Interviewer: The target is a HicB-like antitoxin domain protein from Sulfurimonas, and the binder is an 88-residue minibinder. Here are both chains.
Target: MCIMRNKKGNILKYVAFVFQDEDEFTAVVPDISGCIASDDTEEEACEAVLDAVELCLEDEELPRANTLEYFTDEVLNKLGLPLNASKYIVDVEDEGYNSYGAKLLS
Starting binder: SEEEVERELDEAARILVELFREGRITFMQALRTFLRIIDELAEEAEEEEEEEEEEAGLSRSQRRRRYLHKYPGALARLQRELQEVLAQ

In silico complex, binder last:
Amino acid sequence: MCIMRNKKGNILKYVAFVFQDEDEFTAVVPDISGCIASDDTEEEACEAVLDAVELCLEDEELPRANTLEYFTDEVLNKLGLPLNASKYIVDVEDEGYNSYGAKLLS
Amino acid sequence: SEEEVERELDEAARILVELFREGRITFMQALRTFLRIIDELAEEAEEEEEEEEEEAGLSRSQRRRRYLHKYPGALARLQRELQEVLAQ
Repeated sequence: MCIMRNKKGNILKYVAFVFQDEDEFTAVVPDISGCIASDDTEEEACEAVLDAVELCLEDEELPRANTLEYFTDEVLNKLGLPLNASKYIVDVEDEGYNSYGAKLLS
Repeated sequence: SEEEVERELDEAARILVELFREGRITFMQALRTFLRIIDELAEEAEEEEEEEEEEAGLSRSQRRRRYLHKYPGALARLQRELQEVLAQ
């Protein structure tokens, strides 16, 4: 007889970068393809990128999440990200029946 | 039309990839420029359809998100092509 433990609620932590370029703020989640947003304030850009996360992950398998340590200065330069970008953690959790929730953590 | 929009997005993506390959813009500059193009297209579409929808209350980011939903692979394809250039 086998007792199977049900493990649900996978949580992946993606790194988001937010920076100002000229008169707007841009937020990007490099590990999620197409997950980029810009707006007039940092707060608005953060909100926009969370919406982008949900859109980009709709009906998709969760991509691999690199840790903050992966994003060295060399990697940031290669991506064209400023070294002084604000860093946030985006928690993405499986809410069960094909839904995902995302929120920024400072 | 949607076919016209897709053609415009494909052309814009081609130009941005070429600029990136030539070292004229960075990876992030290409993505941000594409988002600005999306904003322009969404604004033009909103002007043509404003009587039919309540989009006139939406922020720039909300309009962008709705427009990207109509063309779900456009930004992802651009990013994938840029990543292929980086891998060379």
How does the starting design sit?

Designer: Two binder helices do the work. On the first, Met28, Leu31 and Leu35 cover a greasy patch of the target that includes Phe19, Val28 and Ile36, while Arg32 pairs with the target's Asp21 and Glu24. On the second, Arg60, Ser61, Arg64 and Arg65 meet target residues Ser38, Asp39, Asp40 and Asp51. Further along, Leu75 and Gln79 reach the target's loop at Ser33 and Gly34. Everything here, pose and verdict alike, is computed by structure prediction; nobody has measured it. Each candidate is compared with the working design and replaces it only if predicted to bind better.

Interviewer: Start with the first helix. Does M28F improve complementarity at the interface with the target?

Designer: Met28 touches the target's Phe19, Val28, Ile36, Gly80 and Leu81, and its backbone hydrogen-bonds with the backbone of Leu79. The predicted answer is no: binding is about unchanged, so the working design stays. The new contacts of Phe28 aren't placed reliably. Both side chains are large and hydrophobic, which probably explains the tolerance.

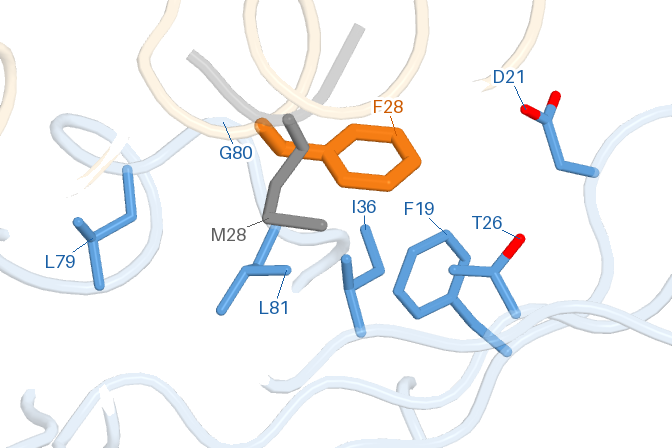
Close-up of M28F, with the old side chain in gray, the new one in orange and target residues, including Phe19, Ile36 and Leu79, in blue. Only one of the repeated predictions is pictured each time, with dashes for its possible hydrogen bonds; the text follows the consensus of the predictions, so the two can differ.

Interviewer: Quick question on the other helix: does S61R make the binder bind the target better?

Designer: Ser61 is small and polar. It hydrogen-bonds to the target's Asp39 and to the backbone of Ser38. No, the candidate is predicted to bind worse. The model gives no dependable position for Arg61. An arginine's charge should suit Asp39, so its much greater size may be the problem.

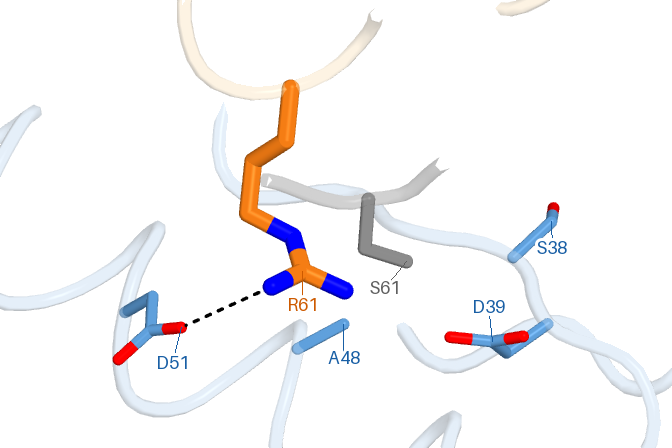
Close-up of S61R near the target's Ser38, Asp39, Ala48 and Asp51.

Interviewer: True or false: with F27L/L31A/L75I, the binder no longer binds the target as well as the working design.

Designer: In the working design, Phe27 lies against the target's Leu79, Leu31 against Ile36, and Leu75 against Gly34 and Ile36. True, it is predicted to bind less well. None of the three new side chains has a trustworthy pose. Two of them are smaller than what they replace, so lost hydrophobic contact is a fair guess, but the candidate can't say which substitution matters.

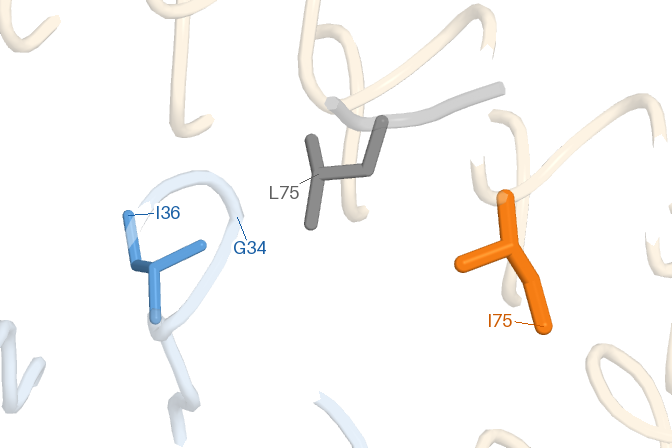
Close-up of L75I from F27L/L31A/L75I, laid onto the earlier design's pose, near the target's Gly34 and Ile36.

Interviewer: Does R36Q/L75A/Q79E improve complementarity at the interface with the target?

Designer: Arg36 has no steady target contact. Leu75 covers the target's Gly34 and Ile36, while Gln79 rests on Ser33 and Gly34 and hydrogen-bonds to the backbone of Gly34. No, binding is predicted to worsen. The new contacts can't be read with confidence. Alanine offers less hydrophobic surface than leucine, which may contribute, but the three effects can't be separated.

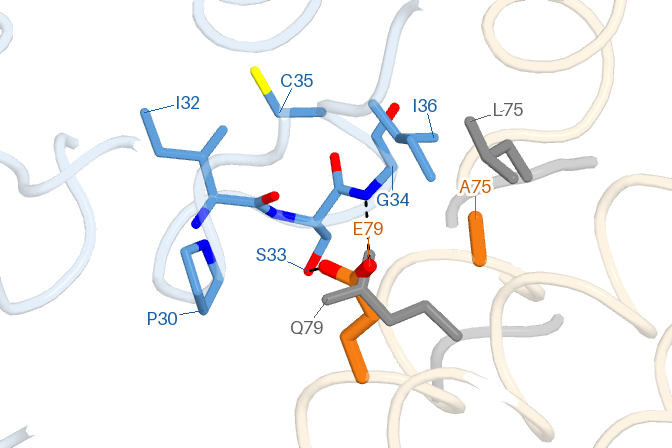
Close-up of L75A and Q79E from R36Q/L75A/Q79E, near the target's Ser33, Gly34 and Ile36.

Interviewer: Quick one: does R60H make the binder bind the target better?

Designer: Arg60 forms a salt bridge with the target's Asp40. No, predicted binding stays about the same, and the working design is kept. His60 makes no steady contact, and Arg64 also loses its hydrogen bond to the backbone of Ser38. The Asp40 salt bridge apparently isn't decisive in this setting.

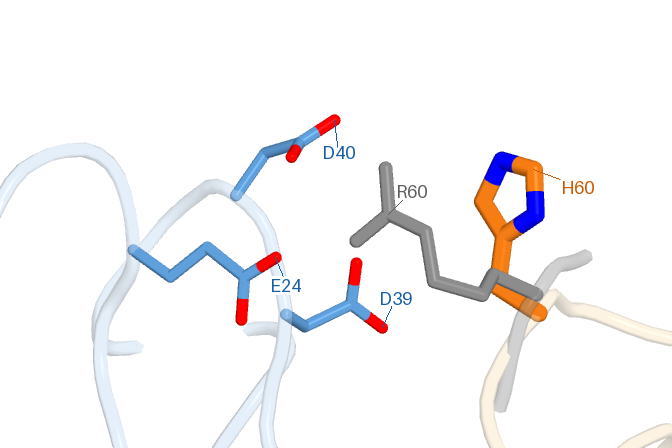
Close-up of R60H near the target's Glu24, Asp39 and Asp40.

Interviewer: True or false: with Q79K alone, the binder no longer binds the target as well as the working design.

Designer: Gln79 is the residue that touches the target's Ser33 and Gly34 and hydrogen-bonds to the Gly34 backbone. True, the prediction is weaker binding. Lys79 has no settled pose. Lysine exchanges a neutral amide for a positive charge, and this spot seems to prefer the amide.

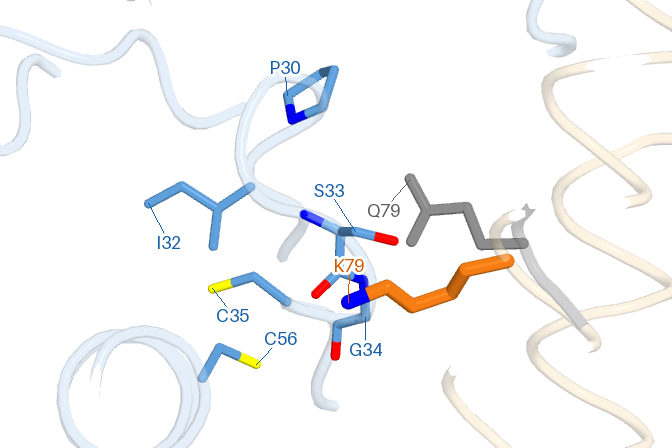
Close-up of Q79K, laid onto the earlier design's pose, near the target's Ser33, Gly34 and Cys56.

Interviewer: Does L75F improve complementarity at the interface with the target?

Designer: Leu75 is in contact with the target's Gly34 and Ile36. No, binding is predicted to worsen. Where Phe75 ends up is uncertain. Phenylalanine is just as greasy but bulkier, so a lack of room is the likeliest reading.

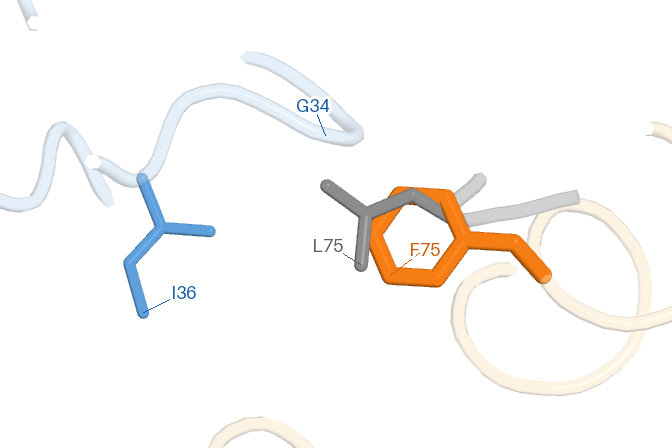
Close-up of L75F near the target's Gly34 and Ile36.

Interviewer: Does H69R make the binder bind the target better?

Designer: His69 lies against the target's Leu55. Yes, predicted binding goes up, and by a large margin, so H69R joins the working design. Arg69 still touches Leu55, and no new contact is listed. Its positive charge may suit the acidic target surface nearby, which includes Glu58, but the contacts themselves don't account for so large a gain.

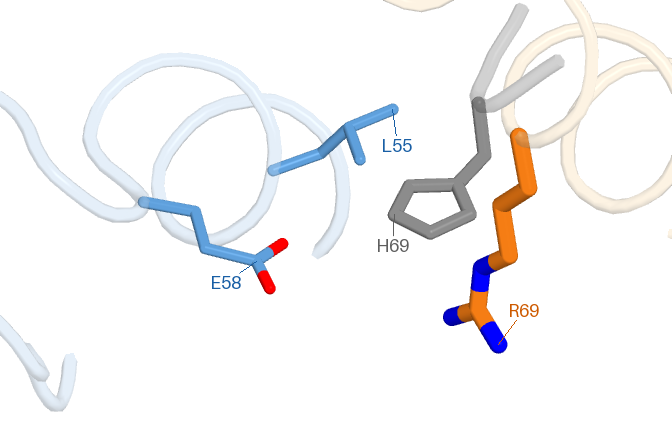
Close-up of H69R near the target's Leu55 and Glu58.

Interviewer: One turn further along, then. True or false: with P72V, the binder no longer binds the target as well as the working design.

Designer: Pro72 makes no steady contact with the target. False; it is predicted to bind far better, and P72V is carried forward alongside H69R. Val72 now touches Leu55, which a hydrophobic side chain should suit. Nearby, Arg64 gives up its hydrogen bond to the Ser38 backbone and gains a salt bridge with Glu24, while Arg65 shifts its packing from Asp51 to Glu47 and adds a salt bridge there.

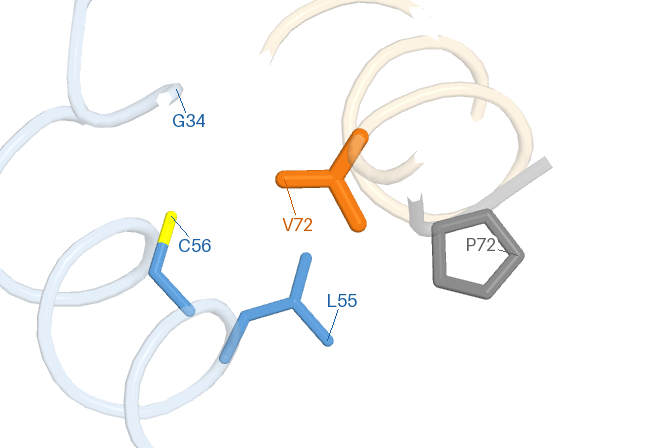
Close-up of P72V near the target's Gly34, Leu55 and Cys56.

Interviewer: Does M28K/R65T/L86M improve complementarity at the interface with the target?

Designer: Met28 still covers the target's Phe19, Val28, Gly80 and Leu81 and keeps its backbone pairing with Leu79. Arg65 has salt bridges with Glu47 and Asp51 and touches Ala48, and Leu86 lies on Lys78. No, binding is predicted to be far worse. None of the replacements has a reliable pose. Lysine puts a charge among hydrophobic residues and threonine removes one facing acids; either could hurt, and the candidate doesn't isolate them.

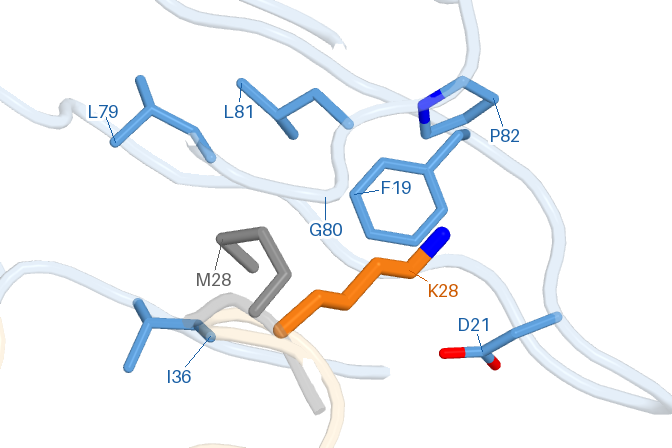
Close-up of M28K from M28K/R65T/L86M, laid onto the earlier design's pose, near the target's Phe19, Leu79 and Leu81.

Interviewer: Quick question: does R64I make the binder bind the target better?

Designer: Arg64 has its salt bridge with the target's Glu24 and also touches Ser38. No, it is predicted to bind worse. Ile64 finds no steady contact, and Arg65 loses its hold on Glu47 and Ala48, although Val72 gains contact with Cys56. Isoleucine has no charge to offer Glu24, which probably matters.

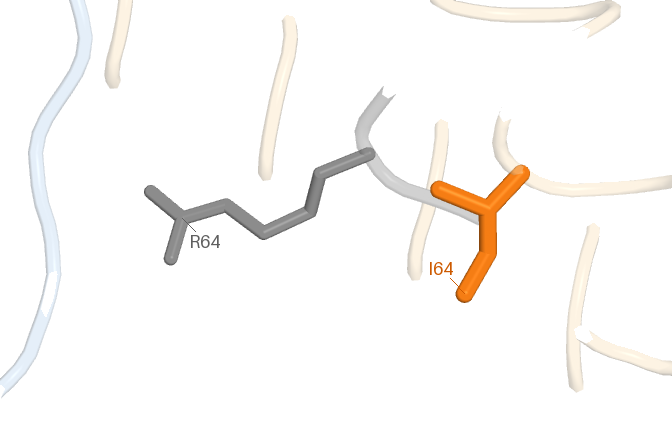
Close-up of R64I, with the old binder laid onto the new pose and no target residue close enough to be drawn.

Interviewer: True or false: with Q79N, the binder no longer binds the target as well as the working design.

Designer: Gln79 now hydrogen-bonds to the backbones of the target's Pro30 and Gly34 and touches Ser33. False; it is predicted to bind just as well, though no better, so the working design stands. Asn79 keeps the Gly34 hydrogen bond and touches Ser33 and Gly34. The Pro30 bond disappears, as does the contact between Ala76 and Ser33. Asparagine carries the same amide on a shorter side chain, which may be why it is tolerated.

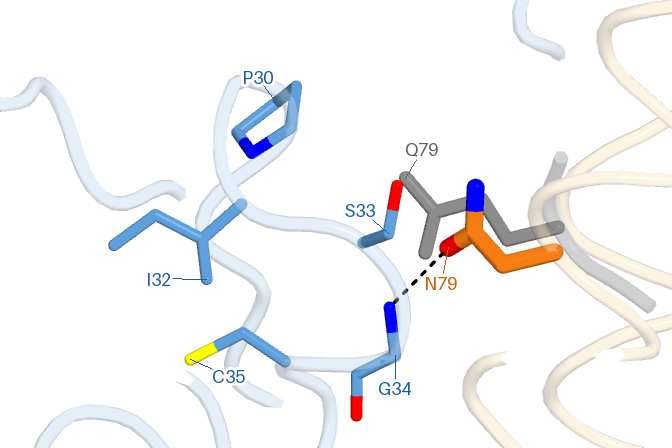
Close-up of Q79N near the target's Pro30, Ser33 and Gly34.

Interviewer: Does F27Y/R64M/R69F improve complementarity at the interface with the target?

Designer: Phe27 touches the target's Leu79, Arg64 pairs with Glu24 and touches Ser38, and Arg69 touches Leu55. No, binding is predicted to be far worse. Tyr27 and Phe69 keep their neighbors, and Val72 gains Gly34, but Met64 has no steady contact. Two positive charges vanish beside an acidic surface, a plausible cause, though the shares can't be divided.

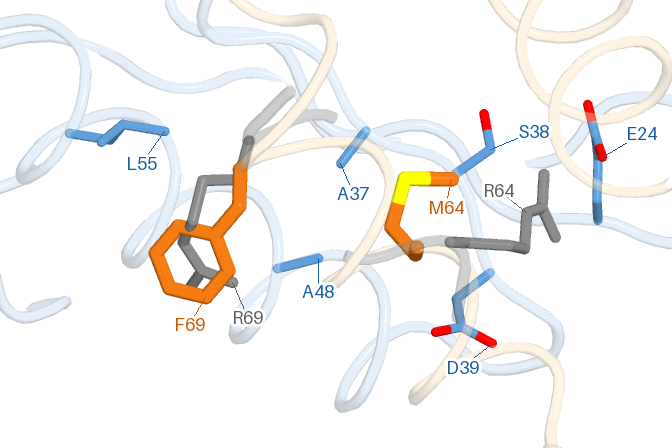
Close-up of R64M and R69F from F27Y/R64M/R69F, near the target's Glu24, Ser38 and Leu55.

Interviewer: Does R32G/L35P/L68P make the binder bind the target better?

Designer: Arg32 touches the target's Phe19, Asp21 and Thr26, with a salt bridge to Asp21. Leu35 covers Ile36 and Ala37, and Leu68 makes light contact with Ile36, Ala37, Ala52 and Leu55. No, it is predicted to bind much worse. The new residues have no dependable poses. Proline tends to disrupt helices, and here two enter at once, so damage to the binder's shape is likely; the effect of R32G stays hidden.

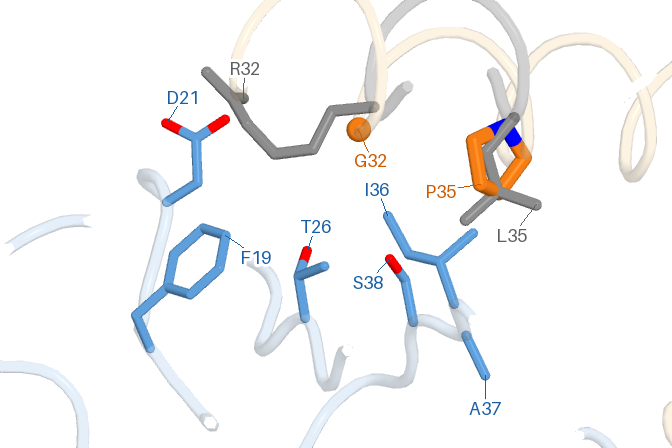
Close-up of R32G and L35P from R32G/L35P/L68P, near the target's Phe19, Asp21 and Ile36.

Interviewer: True or false: with L31I, the binder no longer binds the target as well as the working design.

Designer: Leu31 has only a light contact with the target's Ile36. True, and the predicted loss is large. Yet Ile31 touches Ile36 more firmly, and Arg64 regains its hydrogen bond to the Ser38 backbone. Against that, Thr26 loses Gly80, Arg32 loses the target's Thr26, and Leu35 loses Ala37. Those modest shifts don't really explain the size of the drop.

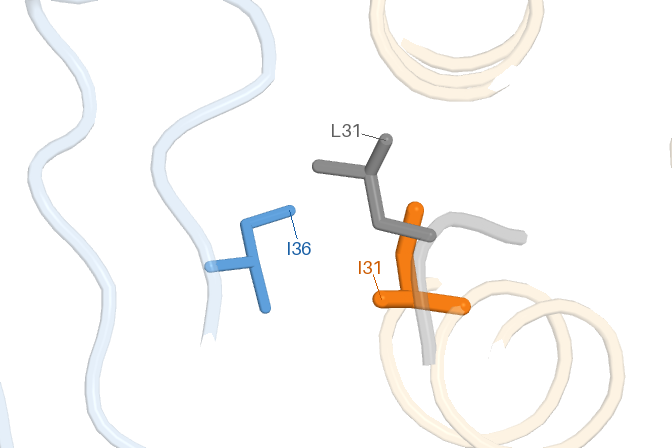
Close-up of L31I near the target's Ile36.

Interviewer: Does A76K improve complementarity at the interface with the target?

Designer: Ala76 touches the target's Ser33. No, binding is predicted to worsen. On paper Lys76 gains plenty: a salt bridge with Glu60, a side-chain hydrogen bond to the Cys56 backbone, contact with Ser33 and Cys56, and a hydrogen bond from its own backbone to Ser33. The one listed loss is Arg64's contact with Ser38. The contacts don't explain this result.

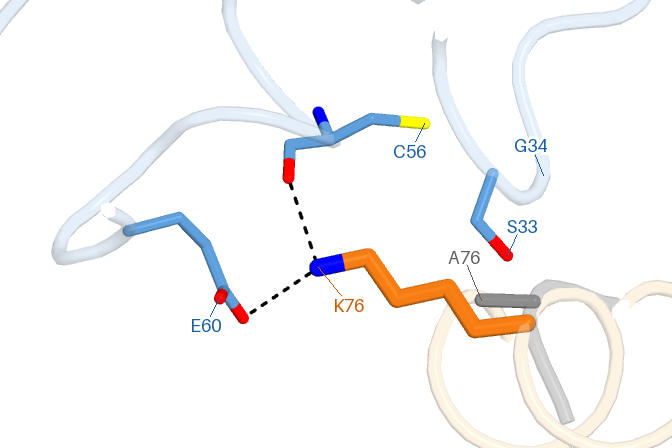
Close-up of A76K near the target's Ser33, Cys56 and Glu60.

Interviewer: Does R32H/V72P/L86F make the binder bind the target better?

Designer: Arg32 touches the target's Phe19, Asp21 and Thr26 and pairs with Asp21, Val72 touches Leu55, and Leu86 lies on Lys78. No, it is predicted to bind far worse. His32 keeps only Phe19, Pro72 has no steady contact, and Phe86 touches Lys78 and Leu79. Arg64 also loses its salt bridge with Glu24, while Gln79 gains hydrogen bonds to the backbones of Ile32 and Cys35. Undoing P72V probably contributes, since that substitution helped on its own, but the rest can't be apportioned.

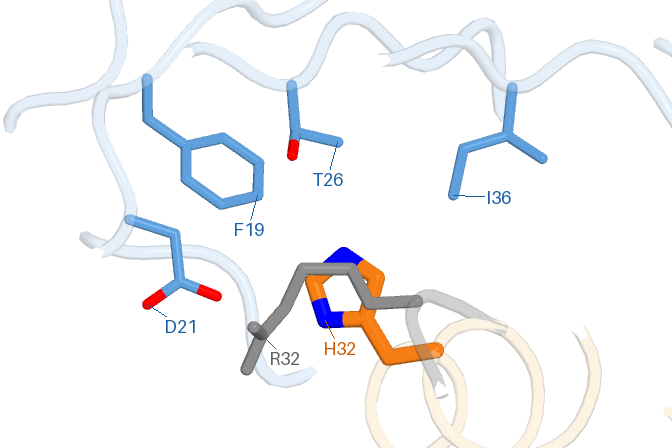
Close-up of R32H from R32H/V72P/L86F, near the target's Phe19, Asp21 and Thr26.

Interviewer: True or false: with R32I/D39Y/A76K, the binder no longer binds the target as well as the working design.

Designer: Arg32 and Ala76 have the contacts just described, and the binder's own Asp39 has no steady one. False; it is predicted to bind better, so all three are carried forward. Ile32 still touches Phe19, Asp21 and Thr26, Tyr39 hydrogen-bonds to the Ser38 backbone, and Lys76 again pairs with Glu60. Arg36 gains a salt bridge with Asp21 and Arg60 one with Glu24, while Arg65 loses contact with Glu47 and Ala48. Arg36 may make up for the charge lost at position 32. A76K alone is predicted to hurt, so its value seems to depend on its companions.

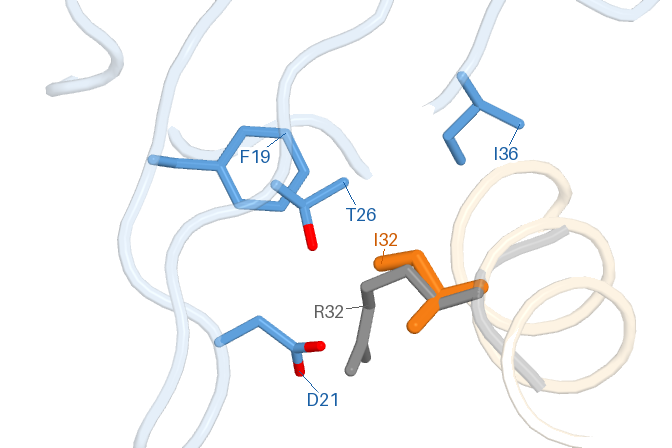
Close-up of R32I from R32I/D39Y/A76K, near the target's Phe19, Asp21, Thr26 and Ile36.

Interviewer: So which design finishes on top?

Designer: This last one, carrying R32I, D39Y, H69R, P72V and A76K. It is predicted to bind far better than the starting design.
Final binder: SEEEVERELDEAARILVELFREGRITFMQALITFLRIIYELAEEAEEEEEEEEEEAGLSRSQRRRRYLRKYVGALKRLQRELQEVLAQ

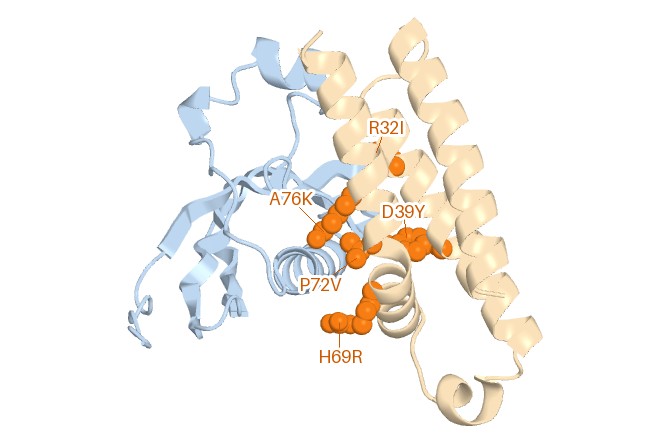
The whole final complex, with the target in pale blue, the binder in pale orange and the side chains that differ from the start as orange spheres.

Interviewer: What does this target want from a binder?

Designer: The predictions favor a greasy first helix against the target's Phe19, Ile36 and Leu79 to Leu81. Position 28 accepts methionine or phenylalanine, while lysine appears only in a candidate that falls badly. Position 31 favors leucine over isoleucine, for reasons the contacts leave open. Isoleucine at 32 works in the company of D39Y and A76K, but it is untested alone.

On the second helix, positive charge suits the target's acidic residues. Arginine is favored at 64 and 69, and in the final model Arg69 pairs with Glu58. Position 60 is more forgiving, at least toward histidine in the starting design. Position 61 favors small, polar serine over arginine. Valine beats proline at 72, where it meets Leu55.

Near the loop at Ser33 and Gly34, leucine is favored at 75: phenylalanine is worse alone, and alanine and isoleucine occur only in weaker combinations. Position 79 wants a neutral amide, either glutamine or asparagine, rather than lysine; glutamate also falls short, though only in company.

What to avoid, then, is bulk at 61 and 75, loss of the arginine at 64, and probably proline within the binding helices. Lysine at 76 deserves caution: it is predicted to hurt alone, yet it belongs to the best combination. A longer list of contacts doesn't guarantee a better prediction.